# Side-chain preferences of a nanobody against ribose-5-phosphate isomerase A

This site on ribose-5-phosphate isomerase A from Desulfatibacillum aliphaticivorans poses a mixed chemical problem. It consists mostly of loops, where exposed backbone and glycines lie among charged side chains and a few hydrophobic ones. A binder must cover this surface while compensating for the water it strips from polar groups.

Target sequence: MTSQDALKKQAAEKAVEYLESGMVVGLGSGSTATFAIHAIARLMKEGKLKDIVGIPSSTPTEEVARSLGIPLVGFEEHAVIDVTIDGADEVDPDLNLIKGGGGALLREKVVAQATKKNIIIVDESKISDKLGTIFALPVEVVPFATASETRFLESLGAKVTVRENQLGKAFKTDNHNRILDADFGPMDDAVKIGMALSQRAGVVEHGLFLGTTALVIVAGADGIREMKAA

Starting nanobody (VHH): ELQLVESGGGLVQAGGSLTVSCAASGDISNIQSMGWSRQAPGKERELVAEIWRDGYIIYADTVKGRFTISRDNAKNTLYLQMNSLKPEDTAMYYCAAIQQVRNKRKVHWGQGTQVTVSG

Predicted starting complex, target first:
């Protein structure tokens, strides 16, 4: 286990302390969130968490959770999630996020929007003063609209690339859509950009997670720290 | 610079199993995905499997249910477990990684490891 992985594990273990027996728990995707899923399973096996059910944010997350014996439910059974633990690609001082580096942003946002308390776990390399400093904004678009939404994002000031797999072929999401990686650089007004994208018929969803996060747990070289919503 | 080195290829009988691995070294920061592609003689290189930074996994239809991709983050090593191998799986297997910071993207390739399925 790398030292960075050890810190991510410590952050995940801190995050699961916010869980209580009987909760519906949103299960995030990615390596950092996977540490939290293992911690939940361990606490359930030890009898310290009881009657937990999970709602996974991706197929890989579902598979990990099932393999560990965490009972899973869907939104048909539970429309509201008590706590979600997930990662992010970038976090600003207002706890706004960029997500979608792996291409699962639509399902991740649905889970986040259904959640009372979203807890984000990241390592310190993900922290910036303005979103877009570290990570280009992923925008999921229907294939029909790829060129049109590229031009629209460029009109907002982004340098846009259609996401490609390792062979240079267009990446396809689980929803059969494309991802446009929109490099705005540091965004002065992420809210304005998010609102503009939400009005576009060709935009399925985007990686700006604004106003959804209650707590960020940061794993750093000097230990674990918390950032709370004002 | 990121370097990728494959190993574990070889000759195996049809129906058999083999694991290939890919060790990543050098600048391992900002890897967005790692994966396997393969190239049979006279054919275009084709995607086999990818694992993305948030744990999202993609398999080619031709290998689903038979192949499993995984990554050991502590060793910076990518694995491909190949079960129920067929002669059609005979190919040079290449490890790839995508490094990306914002819109600056680079794809890195290993030198490949040969898998030959006989019978």
């Amino acid at each position: 286990m790398t030292s960075q992985d050890a810190l991510k594990k410590q952050a995940a273990e801190k995050a699961v302390e916010y869980l209580e027996s009987g909760m519906v728990v949103g299960l995030g995707s990615g390596s950092t969130a996977t540490f939290a899923i293992h911690a939940i399973a361990r606490l359930m096996k030890e009898g310290k968490l009881k009657d937990i059910v999970g709602i996974p944010s991706s197929t890989p997350t579902e598979e990990v959770a099932r393999s560990l014996g965490i009972p899973l439910v869907g939104f048909e059974e539970h429309a509201v999630i008590d706590v979600t633990i997930d990662g992010a690609d970038e976090v600003d001082p207002d706890l706004n996020l960029i997500k979608g580096g792996g291409g699962a942003l639509l399902r991740e946002k649905v889970v986040a929007q259904a959640t009372k308390k979203n807890i984000i776990i990241v390592d310190e390399s993900k922290i910036s003063d303005k979103l877009g400093t570290i990570f280009a904004l992923p925008v999921e678009v229907v294939p029909f609209a790829t060129a049109s939404e590229t031009r629209f994002l460029e009109s907002l000031g982004a340098k846009v690339t259609v996401r490609e797999n390792q062979l240079g072929k267009a990446f396809k999401t689980d929803n059969h859509n494309r991802i446009l990686d929109a490099d705005f650089g540091p965004m002065d007004d992420a809210v304005k950009i998010g609102m503009a994208l939400s009005q576009r018929a060709g935009v399925v969803e985007h990686g700006l997670f604004l106003g959804t996060t209650a707590l960020v747990i940061v794993a750093g070289a000097d230990g674990i720290r918390e950032m709370k919503a004002a | 610079e990121l370097q990728l080195v494959e190993s574990g290829g070889g000759l195996v009988q049809a129906g058999g199993s083999l694991t290939v691995s890919c060790a990543a070294s050098g600048d391992i920061s900002n890897i967005q995905s790692m994966g396997w592609s393969r190239q049979a003689p006279g054919k275009e290189r084709e995607l086999v499997a990818e694992i993305w930074r948030d744990g999202y996994i993609i398999y080619a239809d031709t290998v689903k249910g038979r192949f499993t991709i995984s990554r050991d983050n502590a060793k910076n090593t990518l694995y491909l477990q190949m079960n129920s191998l067929k002669p059609e799986d005979t190919a040079m297997y290449y490890c790839a990684a995508i490094q990306q910071v914002r819109n600056k993207r680079k794809v890195h390739w290993g030198q490949g490891t040969q898998v030959t399925v006989s019978g």

Numbering is sequential along each chain and follows no antibody scheme. All structures are predicted, and the binding labels are computed from their interfaces rather than measured. Each mutant is compared with the template, the best design so far.

Initially, the binder's framework and CDR3 loop surround target Gln166 and Leu167. CDR3 also reaches target Phe135 and Asp183, while CDR2 meets target Gly102 and Phe171.

## 1. Positions 55, 103 and 105

The mutant combining glycine 55 to threonine, asparagine 103 to alanine and arginine 105 to asparagine is annotated as preserving predicted affinity. In CDR3, position 103 loses hydrogen bonds to target Lys159 and Thr161, and position 105 gives up target Glu164 and Asn165. In CDR2, Thr55 settles against target Ser29 and Gly30, possibly offsetting those losses. The starting design remains the template.

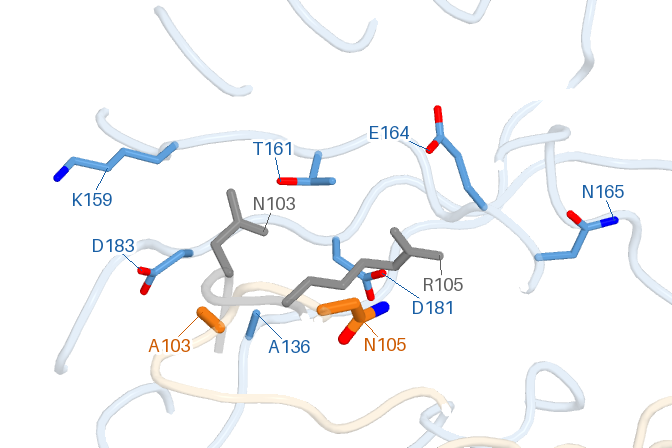
Asparagine 103 to alanine and arginine 105 to asparagine, old side chains gray and new orange, with target residues including Lys159, Thr161 and Glu164 in blue. The close-ups each come from a single predicted structure, whose polar contacts are dashed; the text counts only contacts that most of the models share.

## 2. Positions 56 and 103

With tyrosine 56 to phenylalanine and asparagine 103 to serine, the binder's predicted hold on the target tightens. Lacking the hydroxyl, Phe56 loses a hydrogen bond to target Asp174 but lies against Phe171 and Thr173 as well. Ser103 trades hydrogen bonds to target Lys159 and Thr161 for one to Asp183. Either broader ring packing or the hydroxyl–carboxylate pairing could explain the gain. Both mutations enter the template.

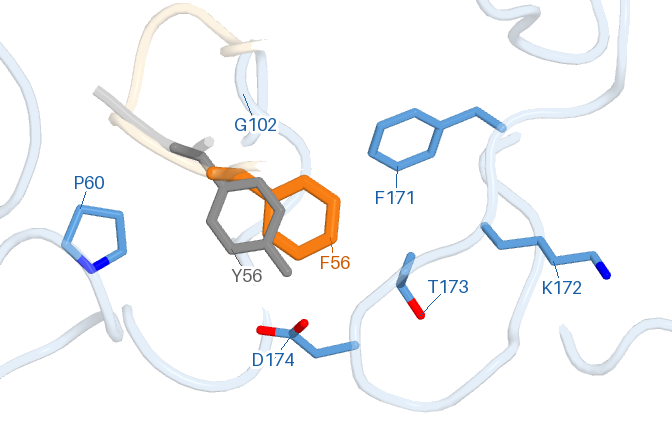
Tyrosine 56 to phenylalanine, with target Phe171, Thr173 and Asp174.

## 3. Positions 32, 55 and 103

Glutamine 32 to leucine, glycine 55 to isoleucine and serine 103 to asparagine together give essentially no computed change from the template. Leu32 in CDR1 keeps the contact with target Phe135, Ile55 reaches target Ser29 and Gly102, and Asn103 recovers its earlier hydrogen bonds. Binder Glu50 loses target Asn165 and Gln166, so gains and losses may cancel. The mutant is set aside.

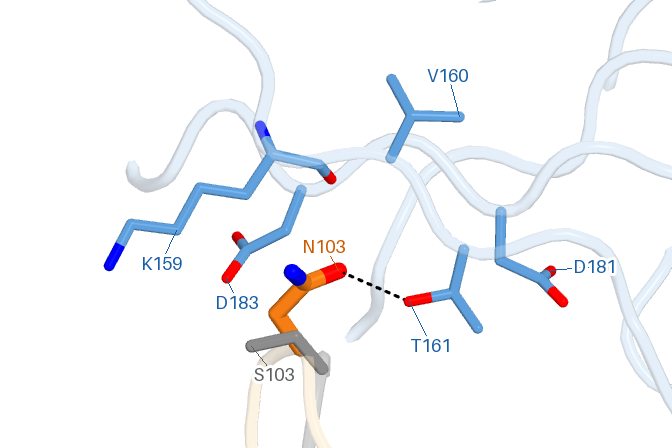
Serine 103 to asparagine, with target Lys159, Thr161 and Asp183.

## 4. Positions 32, 53 and 54

Predicted affinity for the mutant with glutamine 32 to leucine, arginine 53 to serine and aspartate 54 to serine goes up slightly. Leu32 touches target Gly101 in addition to Phe135. Ser53 forfeits a salt bridge to target Asp89 but removes a positive charge near target Lys126. Ser54 keeps the hydrogen bond to the target Gly102 backbone without placing an acid near Asp89 and Glu108. Reduced repulsion may contribute, although no mutation is isolated. All three are carried forward.

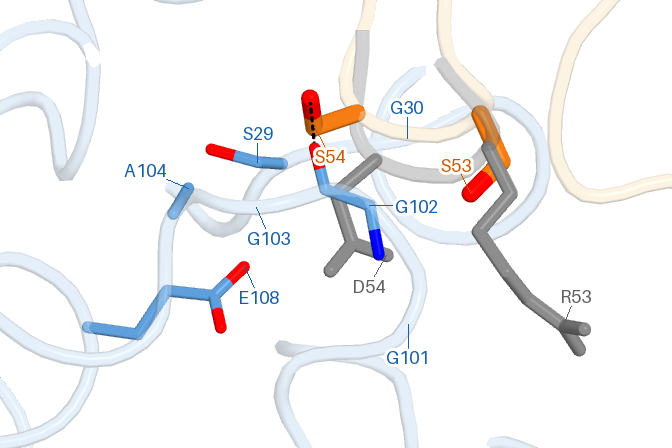
Arginine 53 to serine and aspartate 54 to serine, with target Gly101, Gly102 and Glu108.

## 5. Positions 104 and 106

As far as predicted binding goes, lysine 104 to serine with lysine 106 to glutamate is neutral. Neither CDR3 position has a lasting contact with the target before or after, which probably explains why the considerable change in charge is tolerated. The template keeps both lysines.

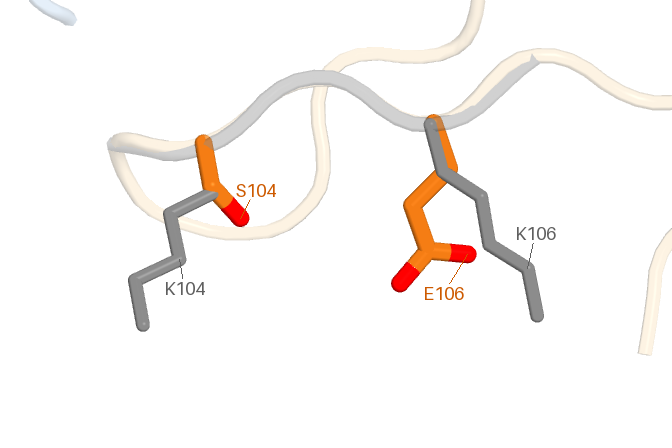
Lysine 104 to serine and lysine 106 to glutamate, with no target residue near enough to draw.

## 6. Position 54

After serine 54 to aspartate, the binder is expected to bind as before. Asp54 exchanges the hydrogen bond to target Gly102 for backbone partners at Gly30 and Ala104, but brings its charge near target Glu108. The added bonding may balance the repulsion. Ser54 stays.

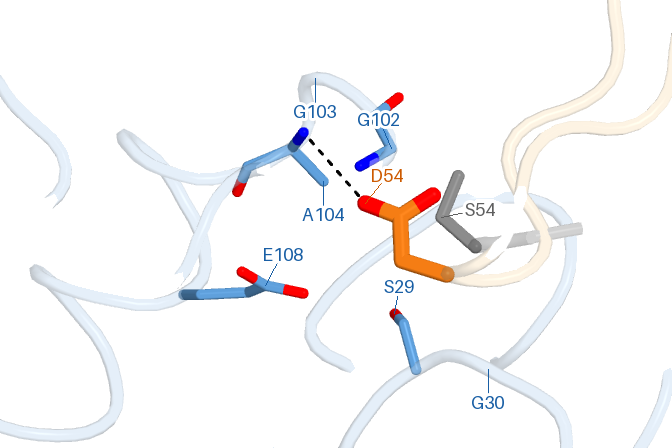
Serine 54 to aspartate, with target Gly30, Gly102, Ala104 and Glu108.

## 7. Positions 30 and 105

The mutant pairing asparagine 30 to aspartate with arginine 105 to aspartate is annotated as sharply lowering predicted affinity. In the template, Arg105 forms a salt bridge with target Asp181, whereas Asp105 confronts that acid with another. This reversal is the likeliest cause, although Asp30, which only grazes target Lys126, may contribute. Neither mutation is kept.

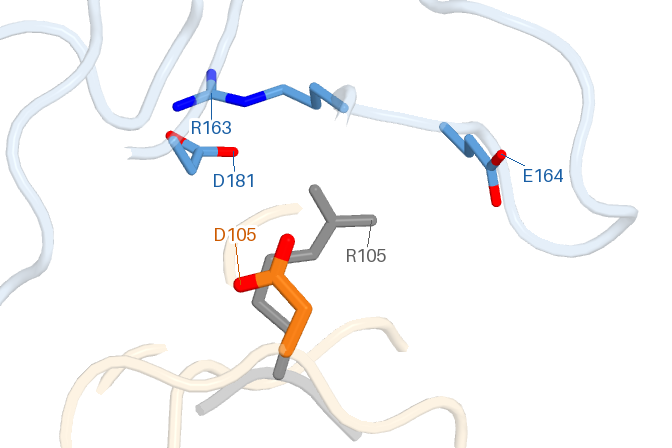
Arginine 105 to aspartate, with target Arg163, Glu164 and Asp181.

## 8. Positions 30 and 53

With asparagine 30 to aspartate and serine 53 to leucine, the modelled hold loosens. Leu53 only skims target Gly30, Asp89 and Gly102, a polar patch that offers little to a hydrocarbon side chain. Elsewhere, binder Arg105 loses its salt bridge to target Asp181. Both mutated residues make only marginal contacts, leaving the cause uncertain. The template stands.

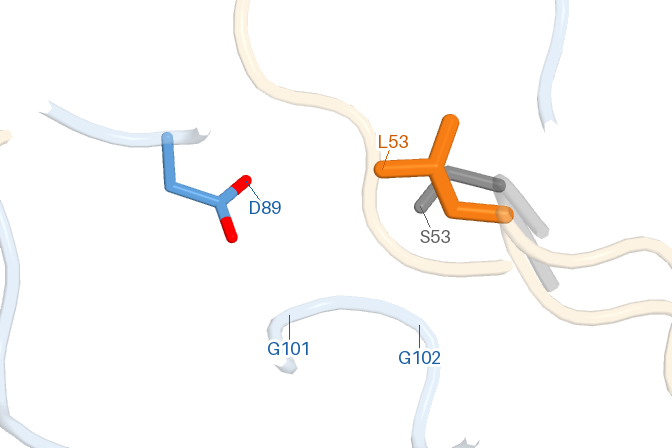
Serine 53 to leucine, with target Asp89, Gly101 and Gly102.

## 9. Position 101

Valine 101 to arginine gives a slight computed improvement on the template. Valine makes no persistent contact, and arginine merely brushes target Thr133 and Ile134. Its binder neighbour Arg102, however, gains packing against those two residues, suggesting an indirect benefit through the seating of CDR3. The gain comes despite loss of the salt bridge between binder Arg105 and target Asp181. Arg101 joins the template.

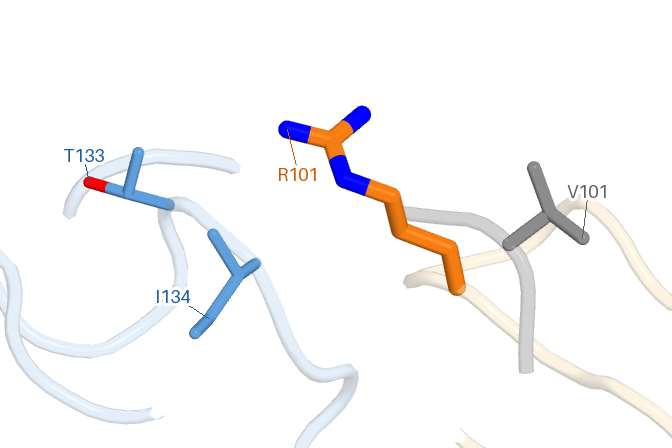
Valine 101 to arginine, with target Thr133 and Ile134.

## 10. Positions 53 and 54

Predicted affinity for serine 53 to arginine with serine 54 to aspartate goes down. Arg53 regains the salt bridge to target Asp89 but lacks serine's hydrogen bond to target Gly102, and the pair again places like charges near target Lys126 and Glu108. Binder Arg105 also loses hydrogen bonds to the target backbone. Together these costs appear to outweigh the bridge, and both serines remain.

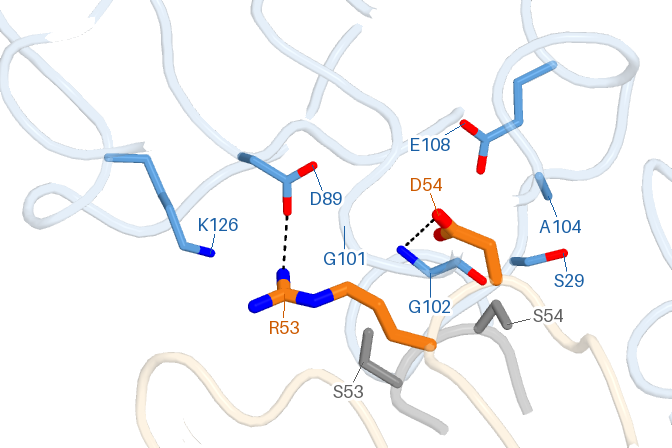
Serine 53 to arginine and serine 54 to aspartate, with target Asp89, Glu108 and Lys126.

## 11. Positions 56, 98 and 102

For predicted binding, the combination of phenylalanine 56 to leucine, isoleucine 98 to asparagine and arginine 102 to histidine is neutral. Leu56 retains target Pro60 and Asp174 but loses Phe171, and Asn98 withdraws from target Asn165 and Gln166. His102 replaces the salt bridge to target Asp183 with a hydrogen bond and adds others to the backbone of Gly132 and Thr133, perhaps compensating. None is adopted.

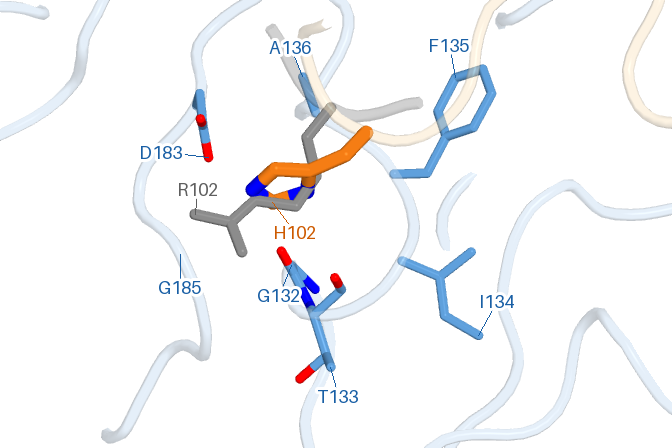
Arginine 102 to histidine, with target Gly132, Thr133, Ile134 and Asp183.

## 12. Positions 52, 101 and 105

After tryptophan 52 to valine, arginine 101 to isoleucine and arginine 105 to histidine, the binder is expected to bind far more loosely. Val52 still meets target Phe171 but no longer Arg163. His105 rests against target Asp181, without arginine's hydrogen bonds to the Glu164 and Asn165 backbone. Ile101 finds no stable partner, and binder Arg102 loses packing against target Thr133 and Ile134. Because position 105 tolerates lost contacts in mutant 1, removal of the broad indole ring is a plausible, unproven, main cause. The template is retained.

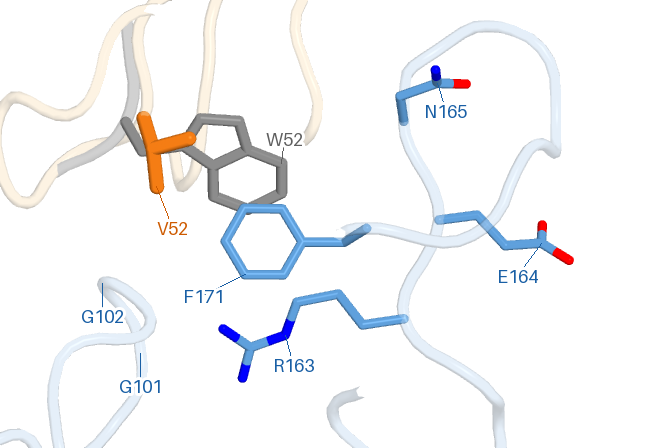
Tryptophan 52 to valine, with target Gly102, Arg163 and Phe171.

## 13. Positions 54 and 100

The mutant with serine 54 to aspartate and glutamine 100 to methionine is annotated as lowering predicted affinity. Asp54 bonds to the backbone of target Gly103 and Ala104, and Met100 lies against target Phe135, so local contacts do not explain the decline. Losses elsewhere may: binder Phe56 leaves target Pro60, and Arg102 loses packing against target Thr133 and Ile134. Asp54 alone is neutral on an earlier template, which hints at methionine or the changed context. Neither is carried forward.

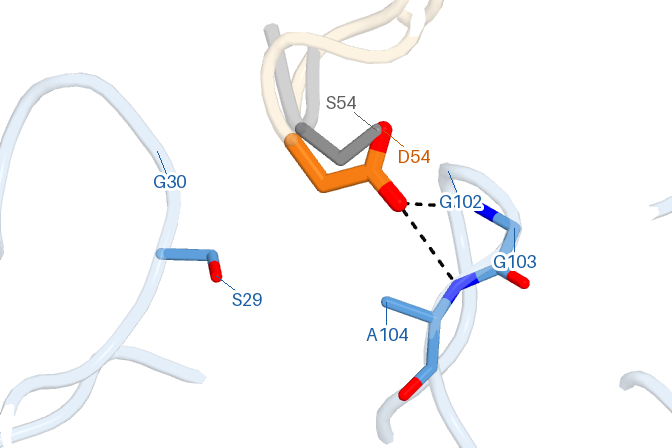
Serine 54 to aspartate, with target Gly102, Gly103 and Ala104.

## 14. Positions 52, 103 and 107

With tryptophan 52 to histidine, serine 103 to arginine and valine 107 to tyrosine, the predicted hold loosens greatly. The binder shifts position, and His52 loses target Arg163 and Phe171. Arg103 spreads along target Thr133 to Ala136 and pairs with Asp183, while Tyr107 moves from target Gln166 to Glu164. Binder Ser37 also loses its hydrogen bond to Gln166. Added CDR3 bulk, the missing indole or both may unseat the binder. The mutant is discarded.

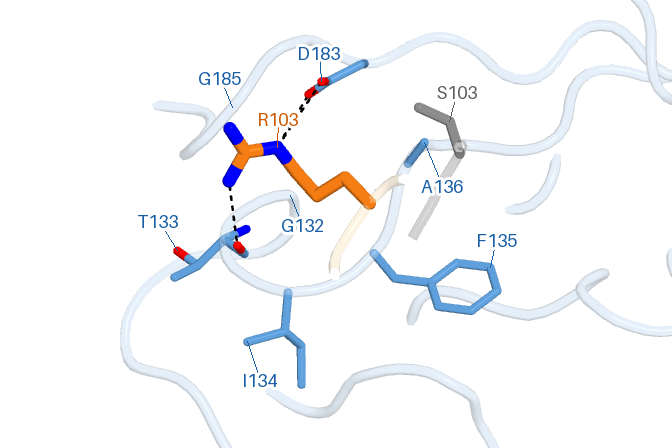
Serine 103 to arginine, with the old binder overlaid on the new pose, beside target Thr133, Phe135 and Asp183.

## 15. Positions 53 and 104

Serine 53 to arginine with lysine 104 to aspartate gives no appreciable computed change from the template. Arg53 again pairs with target Asp89 while approaching Lys126, so attraction and repulsion may cancel. Position 104 remains out of contact. Comparison with mutant 10 suggests that Arg53 is better tolerated beside serine than beside aspartate. The template is unchanged.

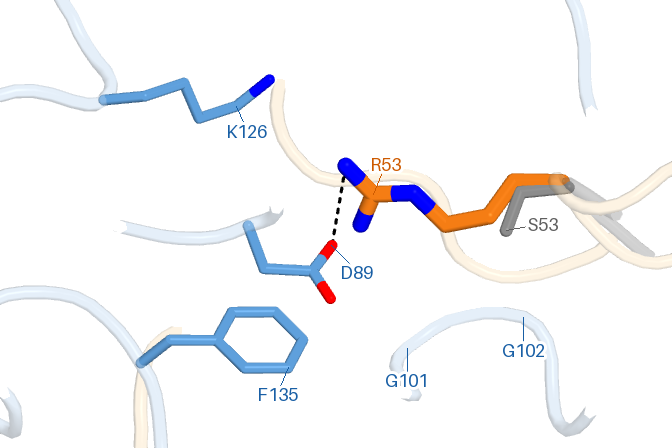
Serine 53 to arginine, with target Asp89, Gly102 and Lys126.

## The resulting design and the site's preferences

The best design overall is mutant 9, whose predicted binding ranks far above the start and whose interface is modelled with confidence. It carries Leu32, Ser53, Ser54, Phe56, Arg101 and Ser103.

Final sequence: ELQLVESGGGLVQAGGSLTVSCAASGDISNILSMGWSRQAPGKERELVAEIWSSGFIIYADTVKGRFTISRDNAKNTLYLQMNSLKPEDTAMYYCAAIQQRRSKRKVHWGQGTQVTVSG

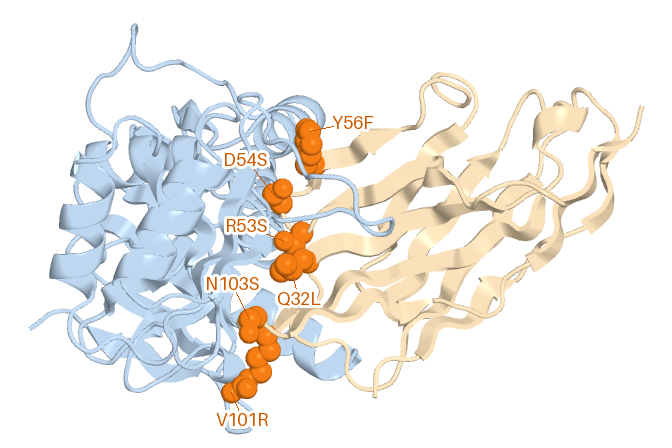
The whole final complex, target pale blue and binder pale orange, with side chains that differ from the start as orange spheres.

The predictions favor a binder that encloses target Gln166 and Leu167, using a hydrogen bond from Ser37 and packing from Arg45, Leu47, Ala96, Ile98, Val107 and Trp109, although most of these are never varied. In CDR2 they favor the large aromatic Trp52 against target Arg163 and Phe171, a hydrophobic residue at 56, and small neutral hydrogen-bonding residues at 53 and 54 beside target Gly102. In CDR3 they favor hydrogen-bond donors at 102 and 103 facing target Asp183, arginine at 105 near the target's acids and, slightly, arginine at 101. Binder positions 104 and 106 appear permissive.

The changes to avoid, all inferred from combined mutations, are an acid at 105, a smaller residue at 52, added bulk at both 103 and 107, Asp30 with Leu53, and Asp54 with either Arg53 or Met100.